Side-chain replacements in a minibinder for a Streptomyces DNA-binding protein

The target was a DNA-binding protein from Streptomyces, with the sequence: MTVMCDGRQTLTTGRAARELELRTGEFELATQLGEVRTVPAGRDDRPGGAGSLGRRRVPAAEIARLQAEPGFPEALRGRIRAVSTTEAAALMGVGPGRVLRLTRAGCFGPVRFYVNRYGAVVWLYLASEVTGFAAREPALMRGNTPAAMRVMLDSGQDWRARQWRSRRVAQLMGQTDDPWESAAVIAAVLPPEELASVAEDPLERSLLRRLRPTLASVITVTPAARESFERVVTAEEFDEVLWYRVNLSRGLERARREDPGRLRTPAATASTTRPGQPPSFLNSPSWTTETSILPSRS

The starting minibinder had the sequence: MSRRKKRERIFYLAEKTFFFFVYLLQLKEKFAKQEADDDNNDDMSEEDKEAKRKENREYVEWHIRKLEELIQELRDAIADYNA

Backbone model:
Amino acid sequence: MTVMCDGRQTLTTGRAARELELRTGEFELATQLGEVRTVPAGRDDRPGGAGSLGRRRVPAAEIARLQAEPGFPEALRGRIRAVSTTEAAALMGVGPGRVLRLTRAGCFGPVRFYVNRYGAVVWLYLASEVTGFAAREPALMRGNTPAAMRVMLDSGQDWRARQWRSRRVAQLMGQTDDPWESAAVIAAVLPPEELASVAEDPLERSLLRRLRPTLASVITVTPAARESFERVVTAEEFDEVLWYRVNLSRGLERARREDPGRLRTPAATASTTRPGQPPSFLNSPSWTTETSILPSRS
Amino acid sequence: MSRRKKRERIFYLAEKTFFFFVYLLQLKEKFAKQEADDDNNDDMSEEDKEAKRKENREYVEWHIRKLEELIQELRDAIADYNA
């Protein structure tokens, strides 16, 4: 019985990874980048459930589509190839020290990380983004550090974690139309004291915790590793915290307006979410871009 | 592009634009302090002081142009999503 013929249309993430010949980390990245489409684990419509950002499954049709692509499975693996700093240096034709400077300055950012037992964060980069950056910015591959980068690096800035947070938050904001889920994404990267100061209603905080997405599936076996993981996923810089606080405040205002009943019993729900409304983050002061990072043309 | 990827792009553009704007403000503050310190530095020639101010102005102007491009890209992405 190897054929899915009765209308069961989804696989668990574990089974999907095996069918696509991906390691667990590769599969996670593939779903995050949108190379493998997922759907909610869809039969949990209880009030207060985890929503569309919770447990995911893979449609059997998506598995079949990917398996039918020319060059499967190598082509899929190539699109999600994540590389170390040393491998990125080789791809760019530079030394690892330059990759470190470029990434700390935010020229390009990681797509994955893991934490070793000593608490060191190991950053991984998308190979296609690395090679694309080198092609677009040949002047940055050699020579003296540009003045803008020198200013950032001298101040001790390191943009790797915040670039990863930016990517992950944007991915999750794209995945949901639900204003409460959008607020929960923002809440997930705020320090707890900042979250509490913006979302003062404990019922709202409880809902945001229930809707909290998984930011990364990183194994943390030691207290040092757990501490490092928390530092990566939590916004620390003034401008980041301000950005997420403003987005959370505006997101909560929209969520209360568009779906006020989400906090109370379904039998007493006084409102409905109207179809076709824009996502809540489009009416708050938020931005996205594909532009290269800080100036490099000096 | 799917609606998921369009929403992802808009949020990313908005966030990057905000961070770039804050960086520009910090840069202008640093240059103002640097130039004030240089004004009190007897070891710098007036020619060197003015060359530094010119370099700072050109760099700030370049960042303003890049910020304007970023804002336009964000506007276009929002318009595309709402079309």

None of these binders was made or assayed, so every structure and binding effect described is a prediction.

The first step was Lys16Leu, in the binder's first helix, where the lysine only grazed the target's Thr291, Ser292 and Ile293. The variant ranked worse than the starting design, which remained the template, the best design so far. Leucine lay against target Thr289, but the binder shifted, and its Arg4 and Arg7 lost contacts. The position may have been better suited to a polar side chain.

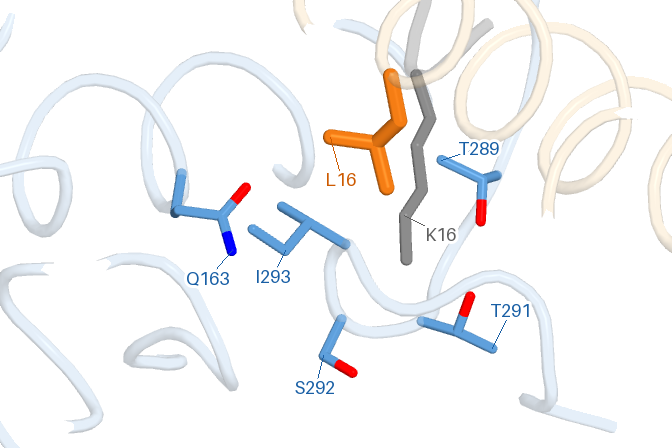
Lys16Leu, with the old side chain gray, the new one orange, and target residues Gln163, Thr289, Thr291, Ser292 and Ile293 blue. Dashes in these pictures mark polar contacts in a single prediction; the text follows the consensus of the predictions, so the two can differ.

Trp62Ile replaced a second-helix tryptophan that rested on the target's Pro295 and Arg297. It scored far below the template. The binder could no longer be placed reliably, suggesting that a small branched side chain could not stand in for the broad indole ring.

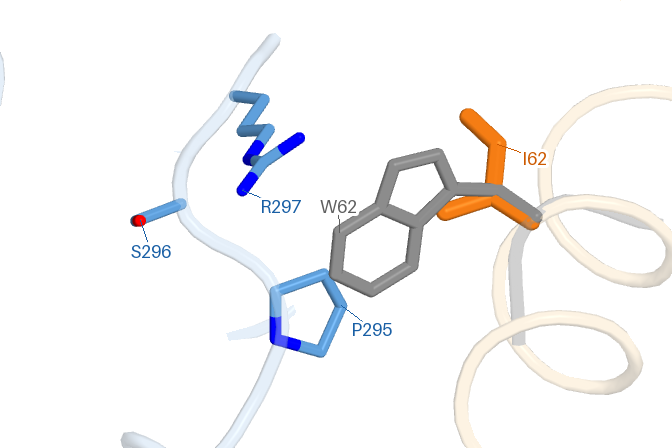
Trp62Ile, overlaid on the template's pose, with target Pro295, Ser296 and Arg297.

Phe18Met altered a first-helix residue that lay against the target's Asp239, Leu242 and Trp243. The replacement was predicted to impair binding severely, and no dependable binding arrangement emerged. Since methionine is also hydrophobic, the flat, rigid shape of the ring probably mattered.

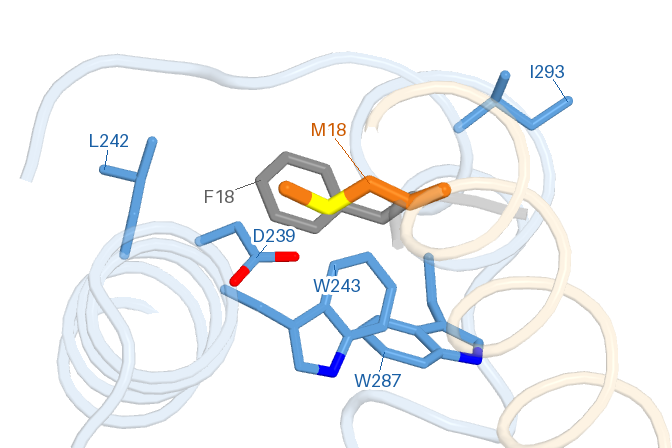
Phe18Met with target Asp239, Leu242 and Trp243.

Next came Phe11Arg, at a first-helix ring nestled among the target's Val169, Ala170, Met173, Ile186, Trp243 and Phe281. This variant ranked far worse, and its position on the target was uncertain. Placing a charge in such nonpolar surroundings was presumably costly, because they offer little to compensate for the water it must shed.

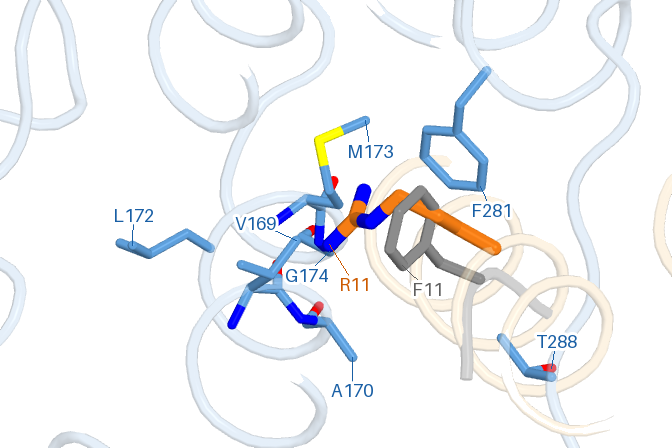
Phe11Arg, superimposed on the template's pose, with target Val169, Ala170, Met173 and Phe281.

Leu13His changed a first-helix residue with no persistent contact with the target. It was predicted to diminish binding sharply and left the binder without a well-defined placement. The contacts did not explain this, although leucine may have supported the binder's own helical fold in a way that the more polar histidine could not.

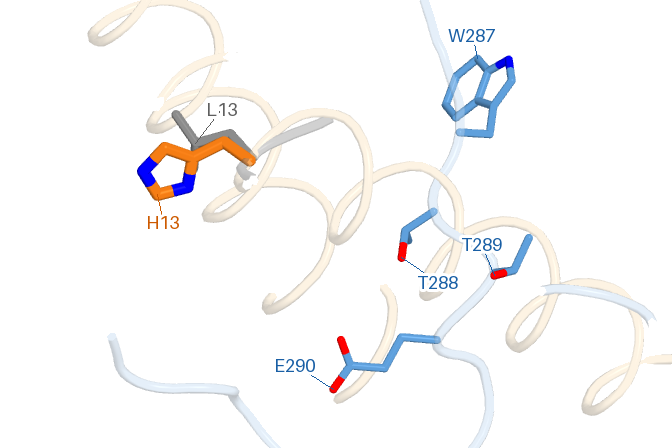
Leu13His with target Trp287, Thr288, Thr289 and Glu290.

Arg9Asp reversed the charge at another first-helix position that had no regular partner on the target. The variant scored below the template. Aspartate found no partner either, while the binder moved, its Lys5 losing a hydrogen bond to the backbone of target Leu33 and its Phe11 parting from target Trp243. The effect was probably indirect, perhaps reflecting the altered charge or aspartate's low tendency to form helices.

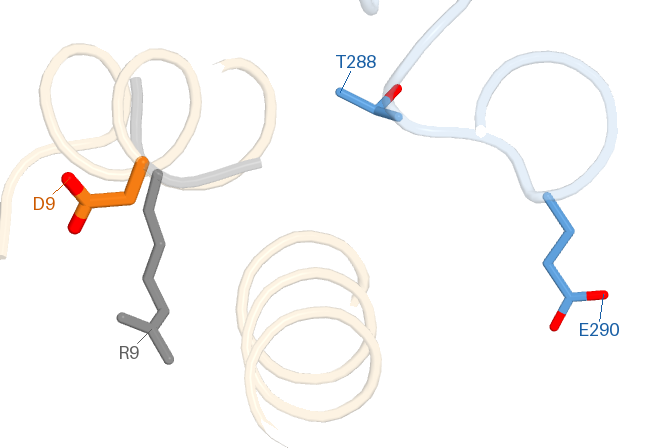
Arg9Asp with target Thr288 and Glu290.

Glu8Phe replaced a first-helix glutamate that leaned on the target's Ala170 and Gln171. It ranked worse. The ring kept only the Ala170 contact, and the binder settled differently, gaining some interactions but losing the original hydrogen bonds from its Arg4, Lys5 and Arg7 to the target backbone. The added bulk seemed to displace this end of the helix.

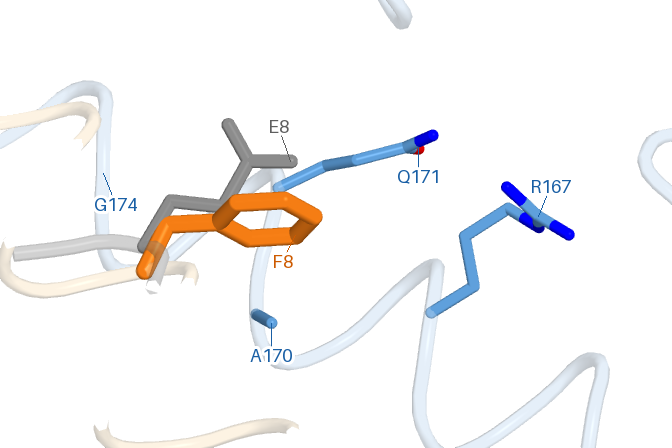
Glu8Phe with target Arg167, Ala170, Gln171 and Gly174.

Glu15Thr replaced a first-helix glutamate that touched and hydrogen-bonded to the target's Ser166, Trp243 and Tyr244. It was predicted to boost binding greatly, and the variant became the template. Threonine retained only the packing and hydrogen bond with Trp243. As the binder repositioned, its Tyr12, Tyr23 and Lys30 reached the target's Arg167, Trp159 and Met152, respectively, although its Arg4 and Phe11 gave up some contacts. A short, neutral side chain probably fitted beside the tryptophan more easily than a long, charged one, allowing the helix to engage more of the target.

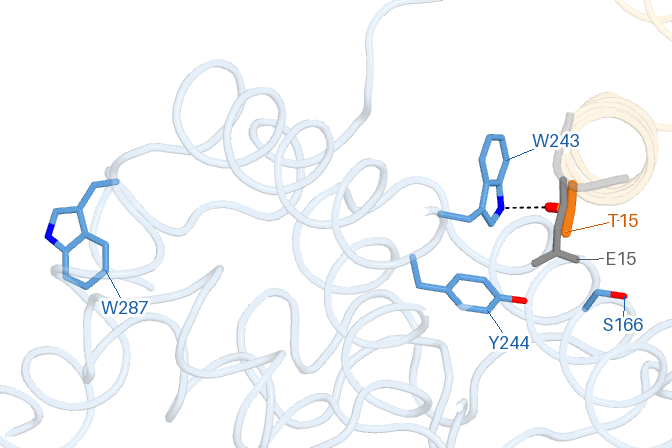
Glu15Thr with target Ser166, Trp243 and Tyr244.

On this template, Lys5His changed the first-helix lysine that hydrogen-bonded to the backbone of target Leu33. The result ranked worse. Histidine made no lasting contact, and binder Lys30 slipped off target Met152, though binder Leu27 and Tyr59 picked up contacts. Histidine was likely too short to reach the backbone as lysine had.

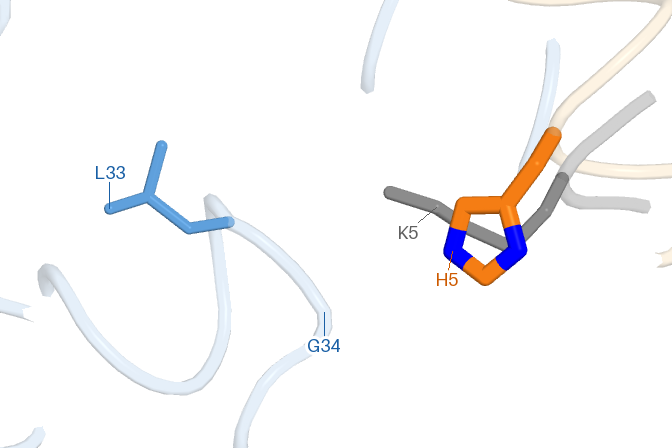
Lys5His with target Leu33 and Gly34.

Arg3Tyr lay near the start of the first helix, where the arginine had no consistent contact with the target. Predicted binding was essentially unchanged, and the replacement was not kept. Tyrosine also stayed clear of the target, which probably explained the tolerance.

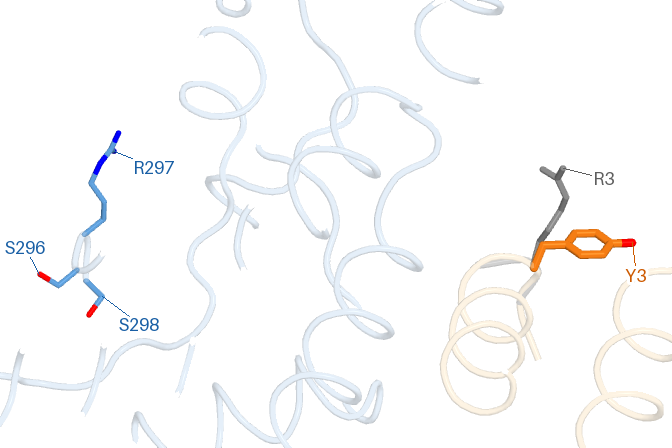
Arg3Tyr with target Ser296, Arg297 and Ser298.

Arg4Asn shortened the neighboring arginine, which rested on the target's Gly174 and Gln175, hydrogen-bonded to the Gln175 backbone and formed a salt bridge with Asp177, but also sat near the positive charge of target Arg56. The variant scored about level with the template and was set aside. Asparagine touched Gly174 and bonded to its backbone. That bond, with relief from charge repulsion, may have offset the lost salt bridge.

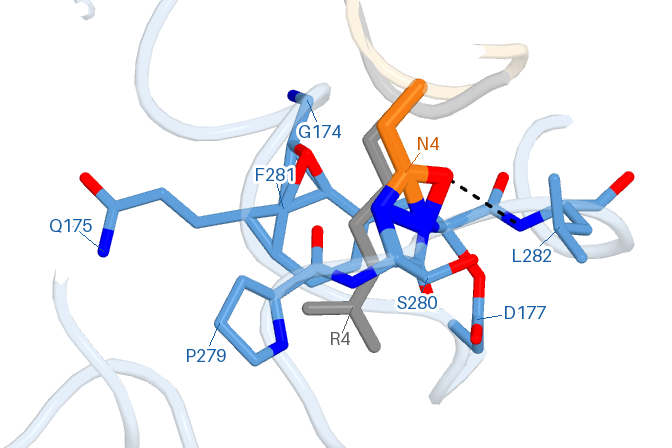
Arg4Asn with target Gly174, Gln175 and Asp177.

In the second helix, Lys66Ile replaced a lysine that formed a salt bridge with target Glu137. The ranking hardly moved, and the lysine stayed. Isoleucine had no stable contact with the target, so the bridge apparently contributed little, as is common for ion pairs exposed to water.

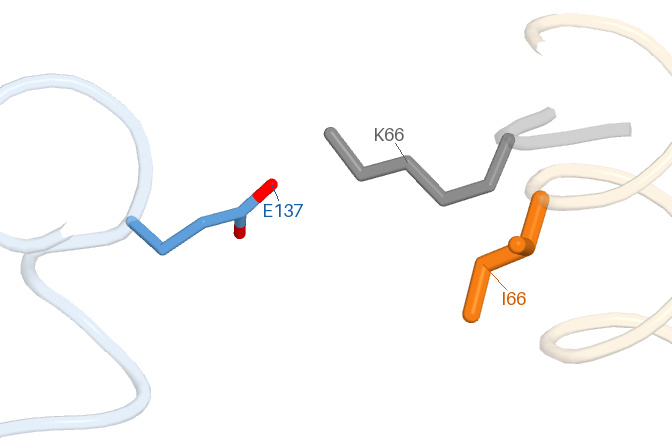
Lys66Ile with target Glu137.

Arg7His exchanged a first-helix arginine that paired with target Asp177 and hydrogen-bonded to the backbone of target Thr176. It ranked about the same and was not carried forward. Histidine only brushed target Met173, but binder Arg4 came against Asp177 and binder Trp62 against target Leu140, possibly making up the difference.

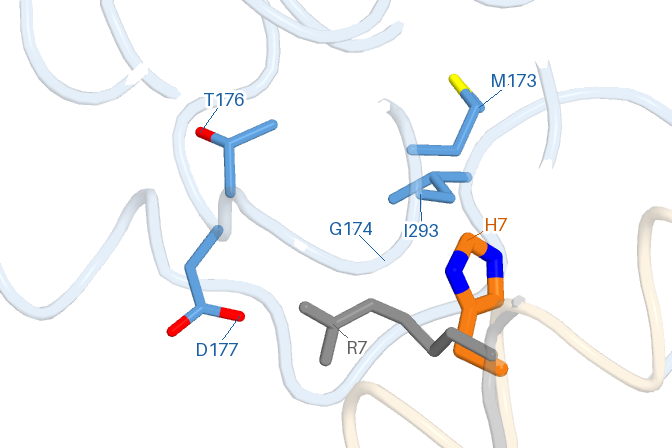
Arg7His with target Met173, Thr176 and Asp177.

Lys16Gln returned to the first-helix lysine of the opening step, which in the current template made no sustained contact with the target. The replacement was predicted to improve binding and joined Glu15Thr in the template. Glutamine hydrogen-bonded to the target's Gln163 and Ser166, and binder Trp62 gained contact with target Leu140. Its neutral amide can both donate and accept hydrogen bonds, which probably suited these polar partners better than lysine did. Leucine can do neither, although it had been tried on a different template.

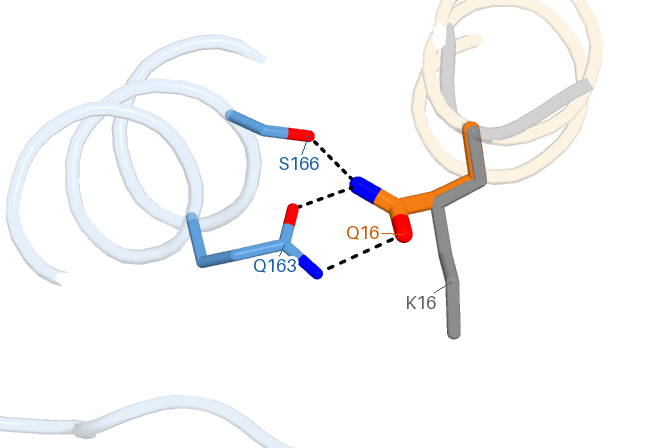
Lys16Gln with target Gln163 and Ser166.

Phe19Ile replaced a first-helix ring set among the target's Trp159, Arg162, Glu240 and Trp243. The variant scored far below the template. Isoleucine still touched Trp159 and Arg162 but no longer reached Glu240 or Trp243, and in the accompanying rearrangement binder Trp62 lost its hydrogen bond to target Glu137. The aromatic ring was probably needed to span the site between the target's tryptophans.

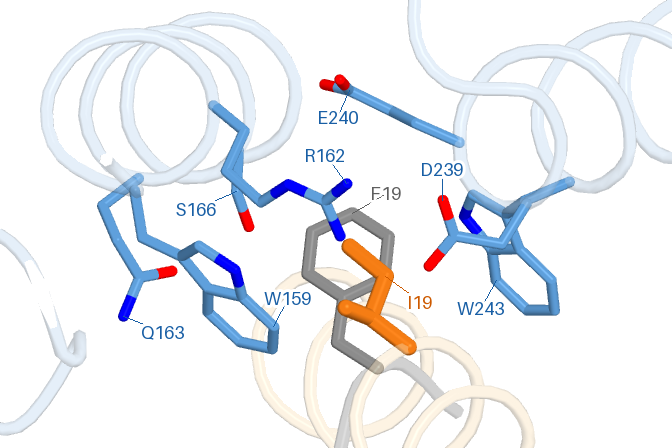
Phe19Ile with target Trp159, Arg162, Glu240 and Trp243.

The best design overall was Glu15Thr/Lys16Gln, which ranked far better than the start and had a confidently predicted interface. Its sequence was: MSRRKKRERIFYLATQTFFFFVYLLQLKEKFAKQEADDDNNDDMSEEDKEAKRKENREYVEWHIRKLEELIQELRDAIADYNA

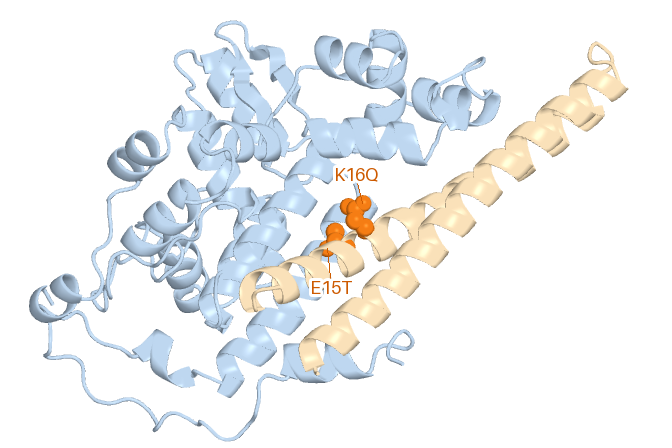
The whole final complex, with the target pale blue, the binder pale orange, and the Glu15Thr/Lys16Gln side chains as orange spheres.

Taken together, the predictions favored a binder whose first helix presented aromatic rings to the target's helices: Phe11 against target Val169, Ala170 and Met173, Phe18 against target Asp239 and Trp243, and Phe19 between target Trp159 and Trp243. Among these rings they favored neutral polar side chains, with a small threonine at binder position 15 bonding to target Trp243 and a glutamine at 16 reaching target Gln163 and Ser166. They also favored retaining binder Trp62, which finally lay against target Glu137 and Leu140, and binder Lys5, with its reach to the backbone of target Leu33.

The changes predicted to be worth avoiding in the binder were a positive charge at position 11, loss of the ring at 18, 19 or 62, a long acidic side chain at 15, leucine at 16 and a bulky ring at 8. Binder Leu13 and Arg9 were better retained despite lacking steady target contacts, whereas positions 3, 4, 7 and 66 each tolerated the one replacement tried, even where it removed a salt bridge.